The target is the uncharacterized protein in the cobS 5' region from Sinorhizobium sp.

Target sequence: MSLTETIEKKLIEAFHPERLEVINESHQHTGHQPGFDGTGESHMRVRIVSSAFAGMSRVARHRAINDLLKPELDAGLHALAVEPAAPGEPTRW

Starting minibinder sequence: LSEEEVKKIIREKIDLVISLVAEFNPPLADQLKVLKEDIDEAEPDEEEAREALEFILEIGIDGLKRFGTPKGRKVQKILERMLKELN

Backbone model:
């Protein structure tokens, strides 16, 4: 199972989102880190809408997602940009 | 200091953290900027702003540790000092 699929499965199980996109952005960072060729699954963006976030502060949402995905971050995920929302909140995506 | 003055100082420290990280790890700085923008949209009170700075420092420190370079280690030490002073 790919890292993208693992992240998707964990987010679905934890937050039951009505909308979820896990986007591999690794190719966008080829020129920013020496020795990095932009392949693989090192830079992810998560766009997630879940009712689980409705009673949570913004910091709490980000902390919960980062805590859930800490094993993946420790295993080599270089960057994880998270865009969490509750249903009905405006999104830029 | 008033609540608004403290919040301004906290926001300035968050911007400093992002700028320090951006010199050596632009993707991590982008991650922190996305986080900062989401939190700012919700107009945090002083306690929430302090929690945001604490978390941003933790993310920055952890990210610089995972990809430890000589340049990044210097920034990591600066962030660790900032976190200690916050608590």
């Amino acid at each position: 199972m790919s890292l993208t699929e693992t992240i998707e499965k964990k987010l679905i199980e934890a937050f039951h989102p009505e909308r979820l996109e896990v986007i591999n952005e690794s190719h966008q960072h080829t020129g920013h880190q020496p020795g990095f060729d932009g392949t693989g699954e090192s830079h992810m963006r998560v766009r997630i809408v879940s009712s689980a976030f409705a009673g949570m502060s913004r910091v709490a949402r980000h902390r919960a997602i980062n805590d859930l995905l800490k094993p993946e971050l420790d295993a080599g995920l270089h960057a994880l940009a998270v865009e969490p929302a509750a249903p009905g909140e405006p999104t830029r995506w | 200091l008033s609540e608004e003055e403290v919040k301004k100082i906290i926001r300035e420290k968050i911007d400093l953290v992002i700028s320090l990280v951006a010199e050596f790890n632009p993707p991590l700085a982008d991650q922190l900027k996305v986080l900062k923008e989401d939190i700012d949209e919700a107009e945090p009170d002083e306690e929430e702003a302090r929690e945001a700075l604490e978390f941003i420092l933790e993310i920055g420190i952890d990210g610089l540790k995972r990809f430890g370079t000589p340049k990044g280690r210097k920034v990591q030490k600066i962030l660790e000092r900032m976190l200690k002073e916050l608590n």

All structures and binding effects described here are predicted by computation, and none has been measured.

The first variant carries F55L, in the binder's third helix, where Phe55 rests against target His62, Arg63 and Asn66. Predicted affinity is slightly higher, and this becomes the current lead. Leu55 keeps the contacts with His62 and Arg63, while binder Ile59 takes over at Asn66. The smaller side chain may let the two helices settle together more comfortably.

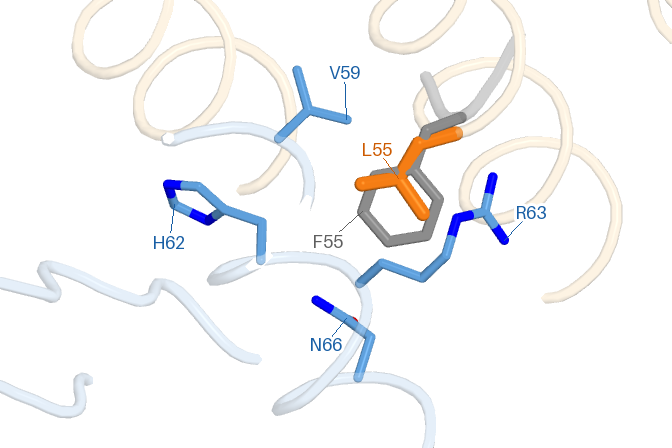
F55L, with the old side chain in gray, the new one in orange, and target Val59, His62, Arg63 and Asn66 in blue. Only one of the repeated predictions is pictured each time, with dashes for its possible hydrogen bonds; the text follows the consensus of the predictions, so the two can differ.

N25D/L35I/L55F changes a loop asparagine that grazes target Gln33, a second-helix leucine on target His62, and the leucine just introduced. Predicted affinity is about the same, so the lead stands. Asp25 hydrogen-bonds to target His78, Ile35 stays on His62, and Phe55 spreads across target Val59, His62, Arg63 and Asn66. The added contacts bring no net benefit.

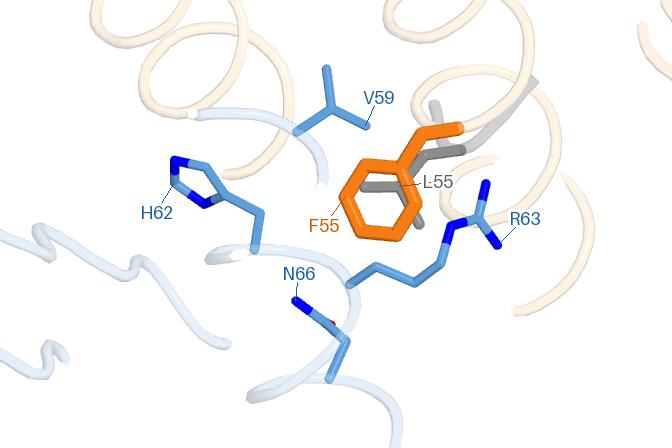
L55F beside target Val59, His62, Arg63 and Asn66.

In I39V/E54R, the second-helix isoleucine being replaced lies against target Arg58 and Val59, and the third-helix glutamate only skims target Arg63. The variant slightly outperforms the lead in silico, and both mutations are carried forward. Each new residue keeps the same partners, while binder Asp38 gains packing with Arg58 and binder Leu55 with Val59. A shorter side chain at 39 could allow a closer approach, though the two mutations are not separated here.

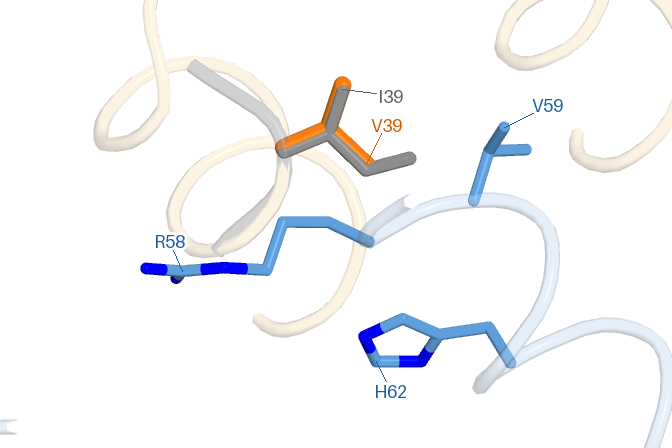
I39V with target Arg58, Val59 and His62.

V39E/E51A alters two binder residues that touch target Val59, with Val39 also meeting target Arg58. The pair is predicted to destabilize the complex and is dropped. Ala51 still reaches Val59, but Glu39 is almost out of contact, and binder Asp38 loses its backbone hydrogen bond to Arg58 and its packing against target His62. A carboxylate is probably a poor substitute for valine's nonpolar surface, even beside an arginine.

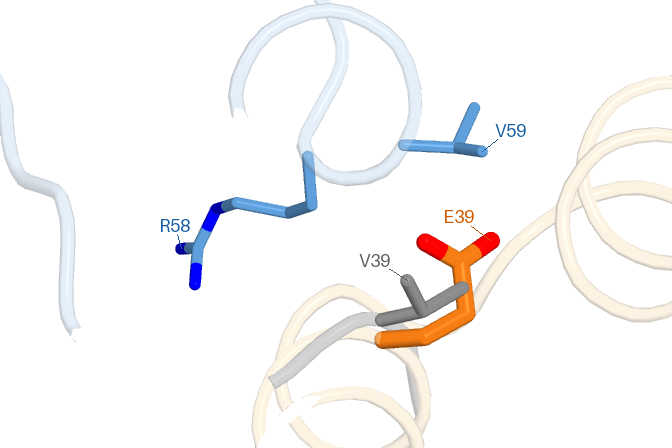
V39E next to target Arg58 and Val59.

L55Y puts a tyrosine where the binder's leucine meets target Val59, His62 and Arg63. It underperforms in silico, and leucine stays. Tyr55 reaches the same residues, but binder Val39 comes away from target Arg58 and Val59, and binder Ile59 from target Asn66. The bulky ring appears to hold the neighboring surfaces apart.

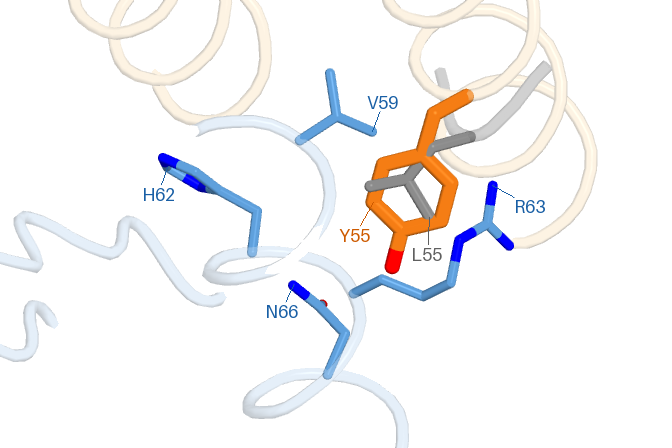
L55Y among target Val59, His62, Arg63 and Asn66.

V34Q/F67H replaces a second-helix valine loosely facing the target's strands and a third-helix phenylalanine on target His78. Predicted affinity hardly moves, and neither mutation is kept. Gln34 hydrogen-bonds to target Arg45 and the backbone of Val82, and His67 adds a hydrogen bond to His78. These bonds may only repay the cost of taking polar groups out of water.

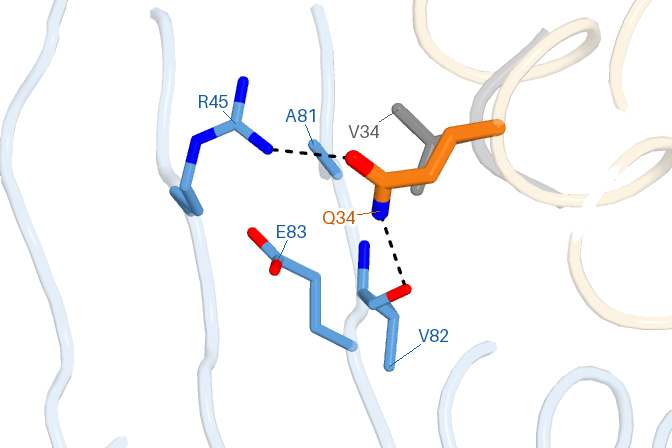
V34Q with target Arg45, Ala81, Val82 and Glu83.

R54E/F67I restores glutamate where binder Arg54 skims target Arg63, and removes the ring that leans on target His78. This variant is level with the current lead in silico and is set aside. Glu54 remains marginal to the interface and Ile67 still touches His78, suggesting that neither the charge at 54 nor the ring at 67 matters much.

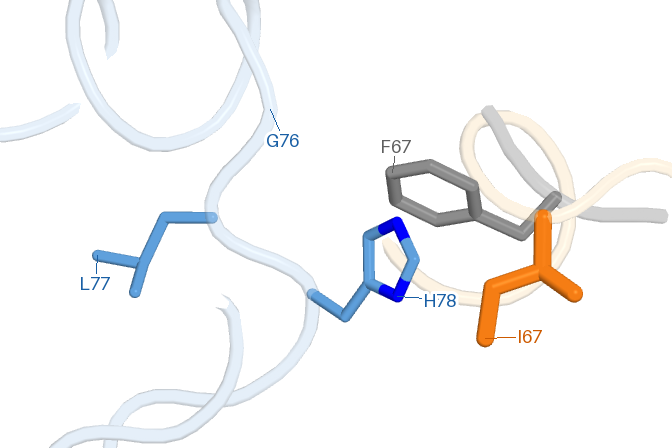
F67I near target Gly76, Leu77 and His78.

Q31A/R54E/F67I repeats that pair and also shortens second-helix Gln31, which lies against target Leu80 and hydrogen-bonds to its backbone. The combination is predicted to stabilize the complex slightly, and all three mutations enter the lead. Ala31 sits on target Ala81, and Ile67 now has no persistent contact. Since the pair alone is neutral, the gain points to Q31A. A methyl group may fit against this strand better than a long, flexible amide, even at the price of a hydrogen bond.

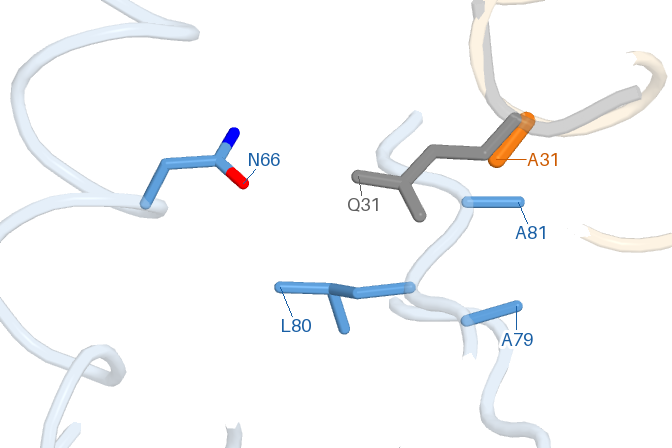
Q31A with target Asn66, Ala79, Leu80 and Ala81.

P27T/A52K/I67N changes the proline at the start of the second helix, which nestles against target His29 and His43, along with an alanine just brushing target Val59 and the disengaged Ile67. Predicted affinity is essentially unchanged, and the lead holds. Thr27 keeps both histidines, hydrogen-bonds to His29 and reaches target Ala79, while Lys52 and Asn67 add no firm contact. Binder Arg66 lets go of target Leu73, so gains and losses may cancel.

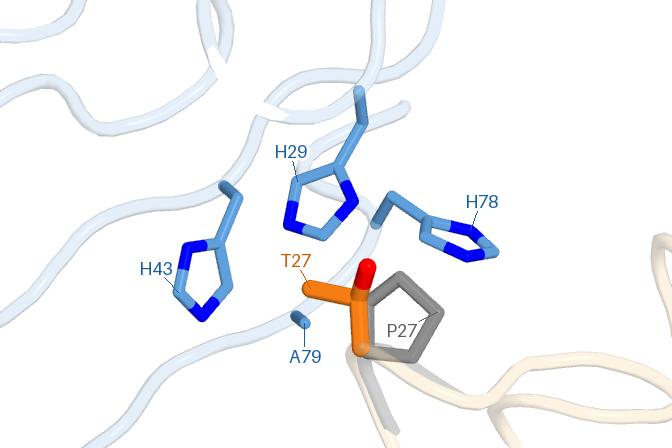
P27T beside target His29, His43, His78 and Ala79.

A42D places an acid where the binder's second-helix alanine touches target Arg58. The result is a tie in silico, and alanine is retained. Asp42 does form a salt bridge with Arg58, but binder Asp38 and Glu41 already pair with that arginine, so another carboxylate probably has little to add.

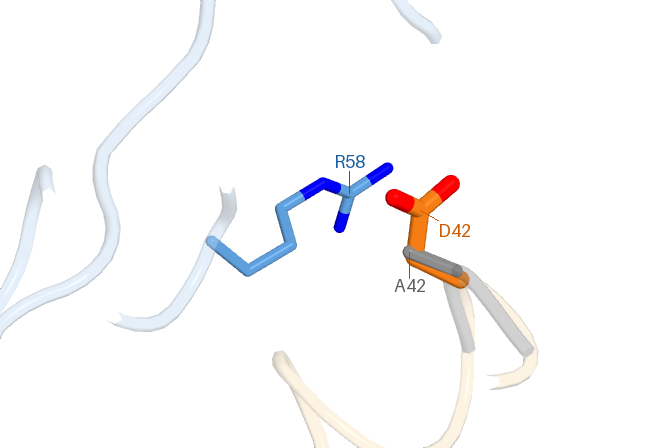
A42D and target Arg58.

N25D/E41K/L55F alters a loop residue at the edge of target His78, a glutamate salt-bridged to target Arg58 and Arg92, and the leucine on target His62 and Arg63. Predicted affinity is lower, and the variant is discarded. Asp25 hydrogen-bonds to target Gln33 and His78, and Phe55 takes the place of binder Ile59 on target Asn66, while Lys41 puts a positive charge beside Arg58. That repulsion is a plausible cause, as the other two mutations were tolerated in an earlier combination, but E41K is not tested alone.

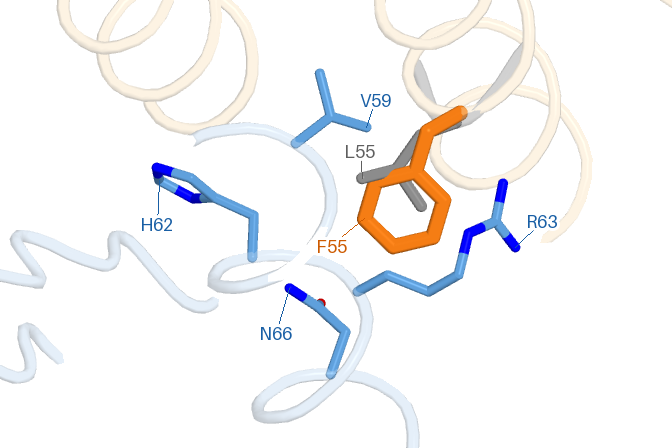
L55F shown with target Val59, His62, Arg63 and Asn66.

A31E/G63A enlarges the binder alanine on target Ala81 and a third-helix glycine that has no regular partner. It underperforms the current lead in silico and is not kept. Glu31 hydrogen-bonds to the backbone of target Leu80, as glutamine did, and Ala63 stays off the target. Binder Arg66 loses its packing with target Leu73 and its salt bridge to Asp74. Either a partly buried charge at 31 or a shift of the third helix could be responsible.

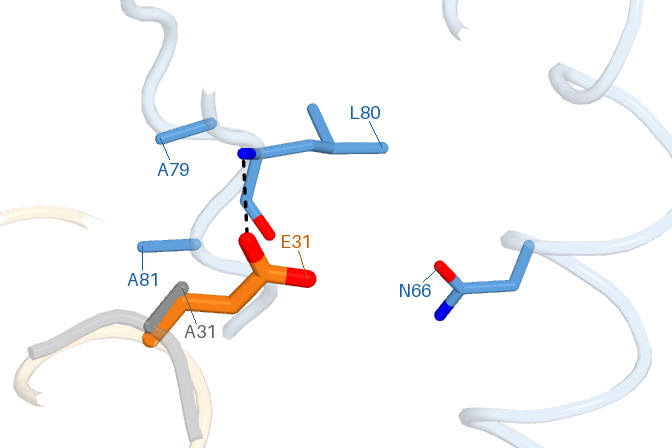
A31E near target Asn66, Ala79, Leu80 and Ala81.

F24V/N25S trims the end of the binder's first helix and the following loop, where Phe24 makes no lasting target contact and Asn25 grazes target His78. Predicted affinity is slightly higher, making this the current lead. Val24 is also clear of the target, and Ser25 only brushes target Gln33. The contacts do not explain the gain.

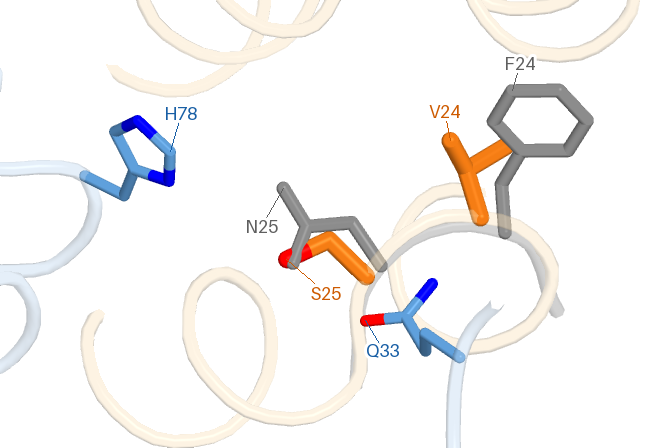
F24V and N25S with target Gln33 and His78.

V24N makes that noncontacting binder valine polar. The mutation is neutral in silico, and valine remains. Asn24 comes just within reach of target Thr39, and binder Ser25 gains hydrogen bonds to the target's Glu41 and His78. Bonds at this rim probably compete with water and so are worth little.

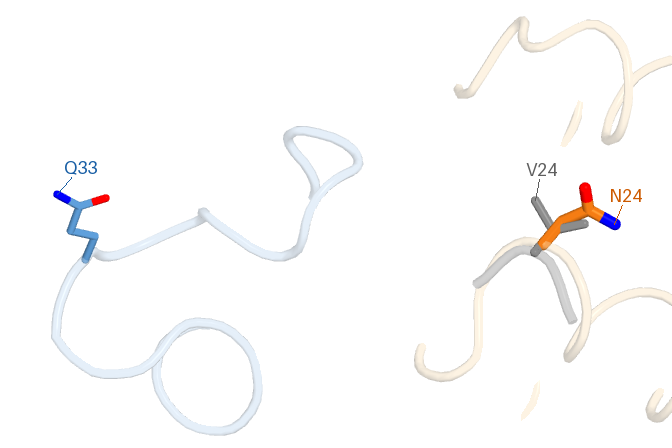
V24N in the vicinity of target Gln33.

P27N/L28I/V34Y changes three second-helix residues: the proline on target His29 and His43, a leucine lightly meeting target His78 and Ala79, and a valine now resting on target Ala81. Together they are predicted to destabilize the complex, and none is adopted. Asn27 hydrogen-bonds to target Gln33 but gives up His29, Ile28 meets His78, and Tyr34 lies across target Arg45 and Glu83. Losing the rigid proline or adding a large ring may unsettle the helix, but the effects cannot be separated.

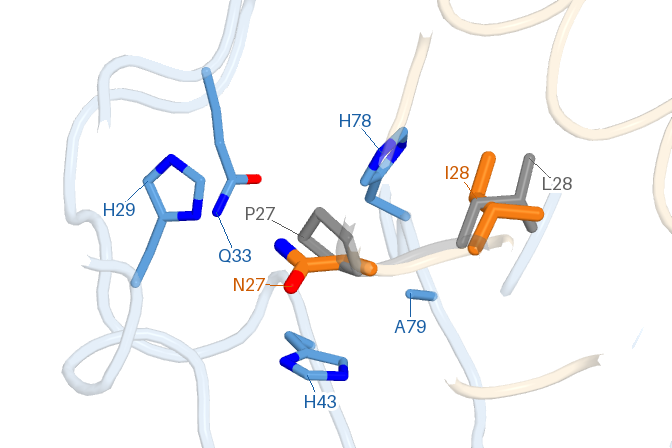
P27N and L28I among target His29, Gln33, His43, His78 and Ala79.

P27H/D38M replaces the same proline together with binder Asp38, which holds target Arg58 through a salt bridge and a backbone hydrogen bond and also hydrogen-bonds to target His62. Predicted affinity is lower, so the lead is unchanged. His27 keeps only target His43, and Met38 turns toward target Glu83 and Pro84. Binder Val39 and Glu41 lose Arg58 as well. Disruption of this polar network is a likely explanation, although the change at 27 may contribute.

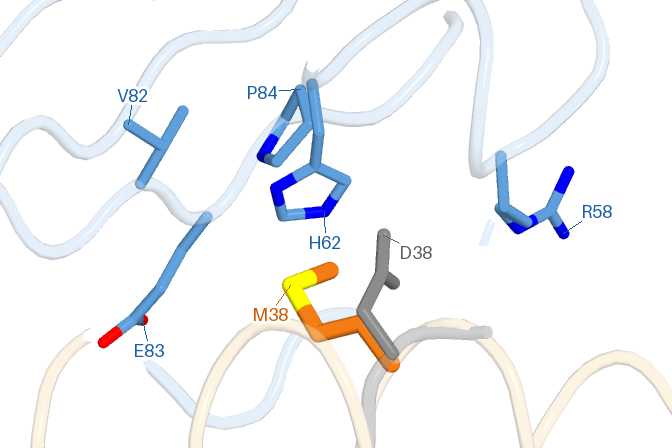
D38M with target Arg58, His62, Val82, Glu83 and Pro84.

S25H/V39Q/I59N substitutes the loop serine near target Gln33, the valine on target Arg58 and Val59, and the isoleucine on target Asn66. The variant underperforms in silico and is dropped. His25 finds target His43, but Gln39 and Asn59 retain only glancing contacts, and binder Glu41 loses its salt bridge to Arg58. Exchanging two nonpolar side chains for amides probably loosens the fit along the target helix.

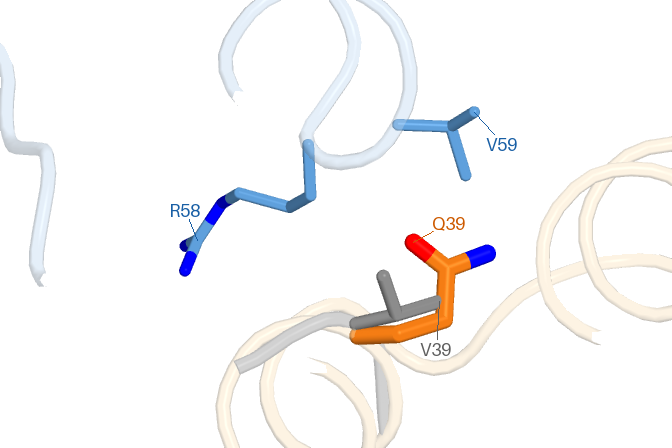
V39Q beside target Arg58 and Val59.

D30Q/V39K/A42Y changes an aspartate at the fringe of target His29, plus the valine and alanine that both touch target Arg58. This set is predicted to destabilize the complex and is not carried forward. Gln30 has no stable partner, Lys39 touches only target Val59, and Tyr42 lies on Arg58. That arginine loses its salt bridge with binder Glu41 and its backbone hydrogen bond with binder Asp38, perhaps because of the added positive charge and bulk around it.

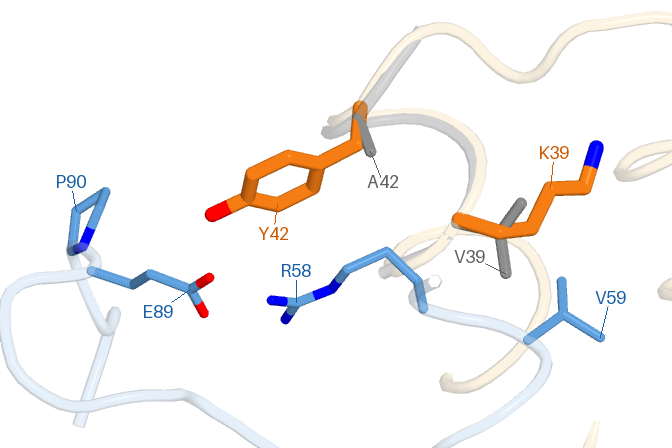
V39K and A42Y with target Arg58, Val59, Glu89 and Pro90.

T69S removes a methyl group from a binder loop residue that makes no sustained contact with the target. Predicted affinity is about the same, and threonine stays. Ser69 is equally uninvolved, which probably accounts for the lack of effect.

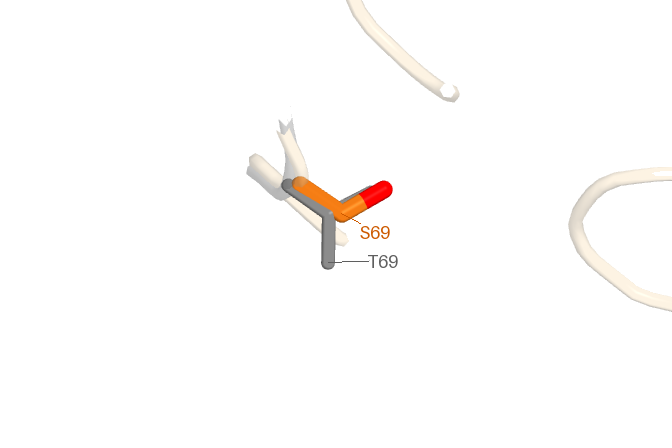
T69S, with no target residue close enough to be drawn.

The best design overall is the lead established by F24V/N25S, which differs from the start by F24V/N25S/Q31A/I39V/F55L/I67 in place of Phe67, with position 54 back at glutamate. Each accepted step is slight, yet together they give a far higher predicted affinity than the start, and the interface is modelled with confidence.

Final sequence: LSEEEVKKIIREKIDLVISLVAEVSPPLADALKVLKEDVDEAEPDEEEAREALELILEIGIDGLKRIGTPKGRKVQKILERMLKELN

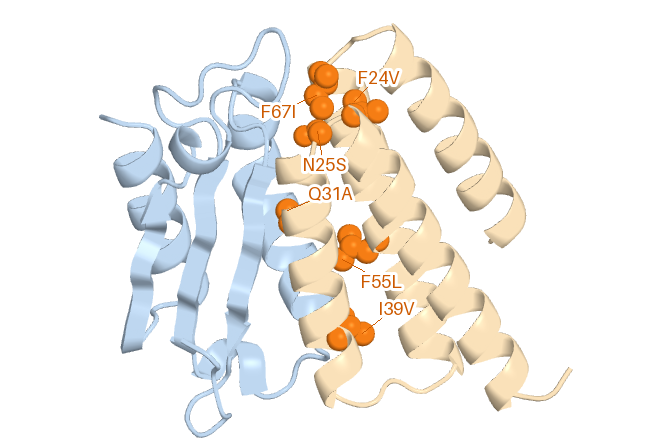
The final complex, with the target in pale blue, the binder in pale orange and the side chains that differ from the start as orange spheres.

The predictions favor a binder whose second and third helices fit closely around target Arg58, Val59, His62, Arg63 and Asn66. Acidic residues meet this basic face: binder Asp38 engages Arg58 and His62, binder Glu41 also pairs with Arg58, and binder Glu58 and Asp62 pair with target Arg63 and Lys70. Binder Arg66 adds contacts to target Leu73 and Asp74. Positions 58, 62 and 66 are never mutated, so their value is inferred from the structure alone.

Between the charges, the predictions favor compact nonpolar side chains on the binder: valine at 39, leucine at 55, isoleucine at 59, and leucine or isoleucine at 35. Against target Ala81 they favor alanine at 31, with valine at 34 beside it, while binder Pro27 covers target His29 and His43. Variants with a polar or charged residue at 39, tyrosine at 55, lysine at 41 or methionine at 38 all have lower predicted affinity, although only the tyrosine is tested alone. Extra hydrogen bonds at the rim and a further acid beside Arg58 bring no clear predicted gain, so the priority is to preserve close packing and the existing network around that arginine.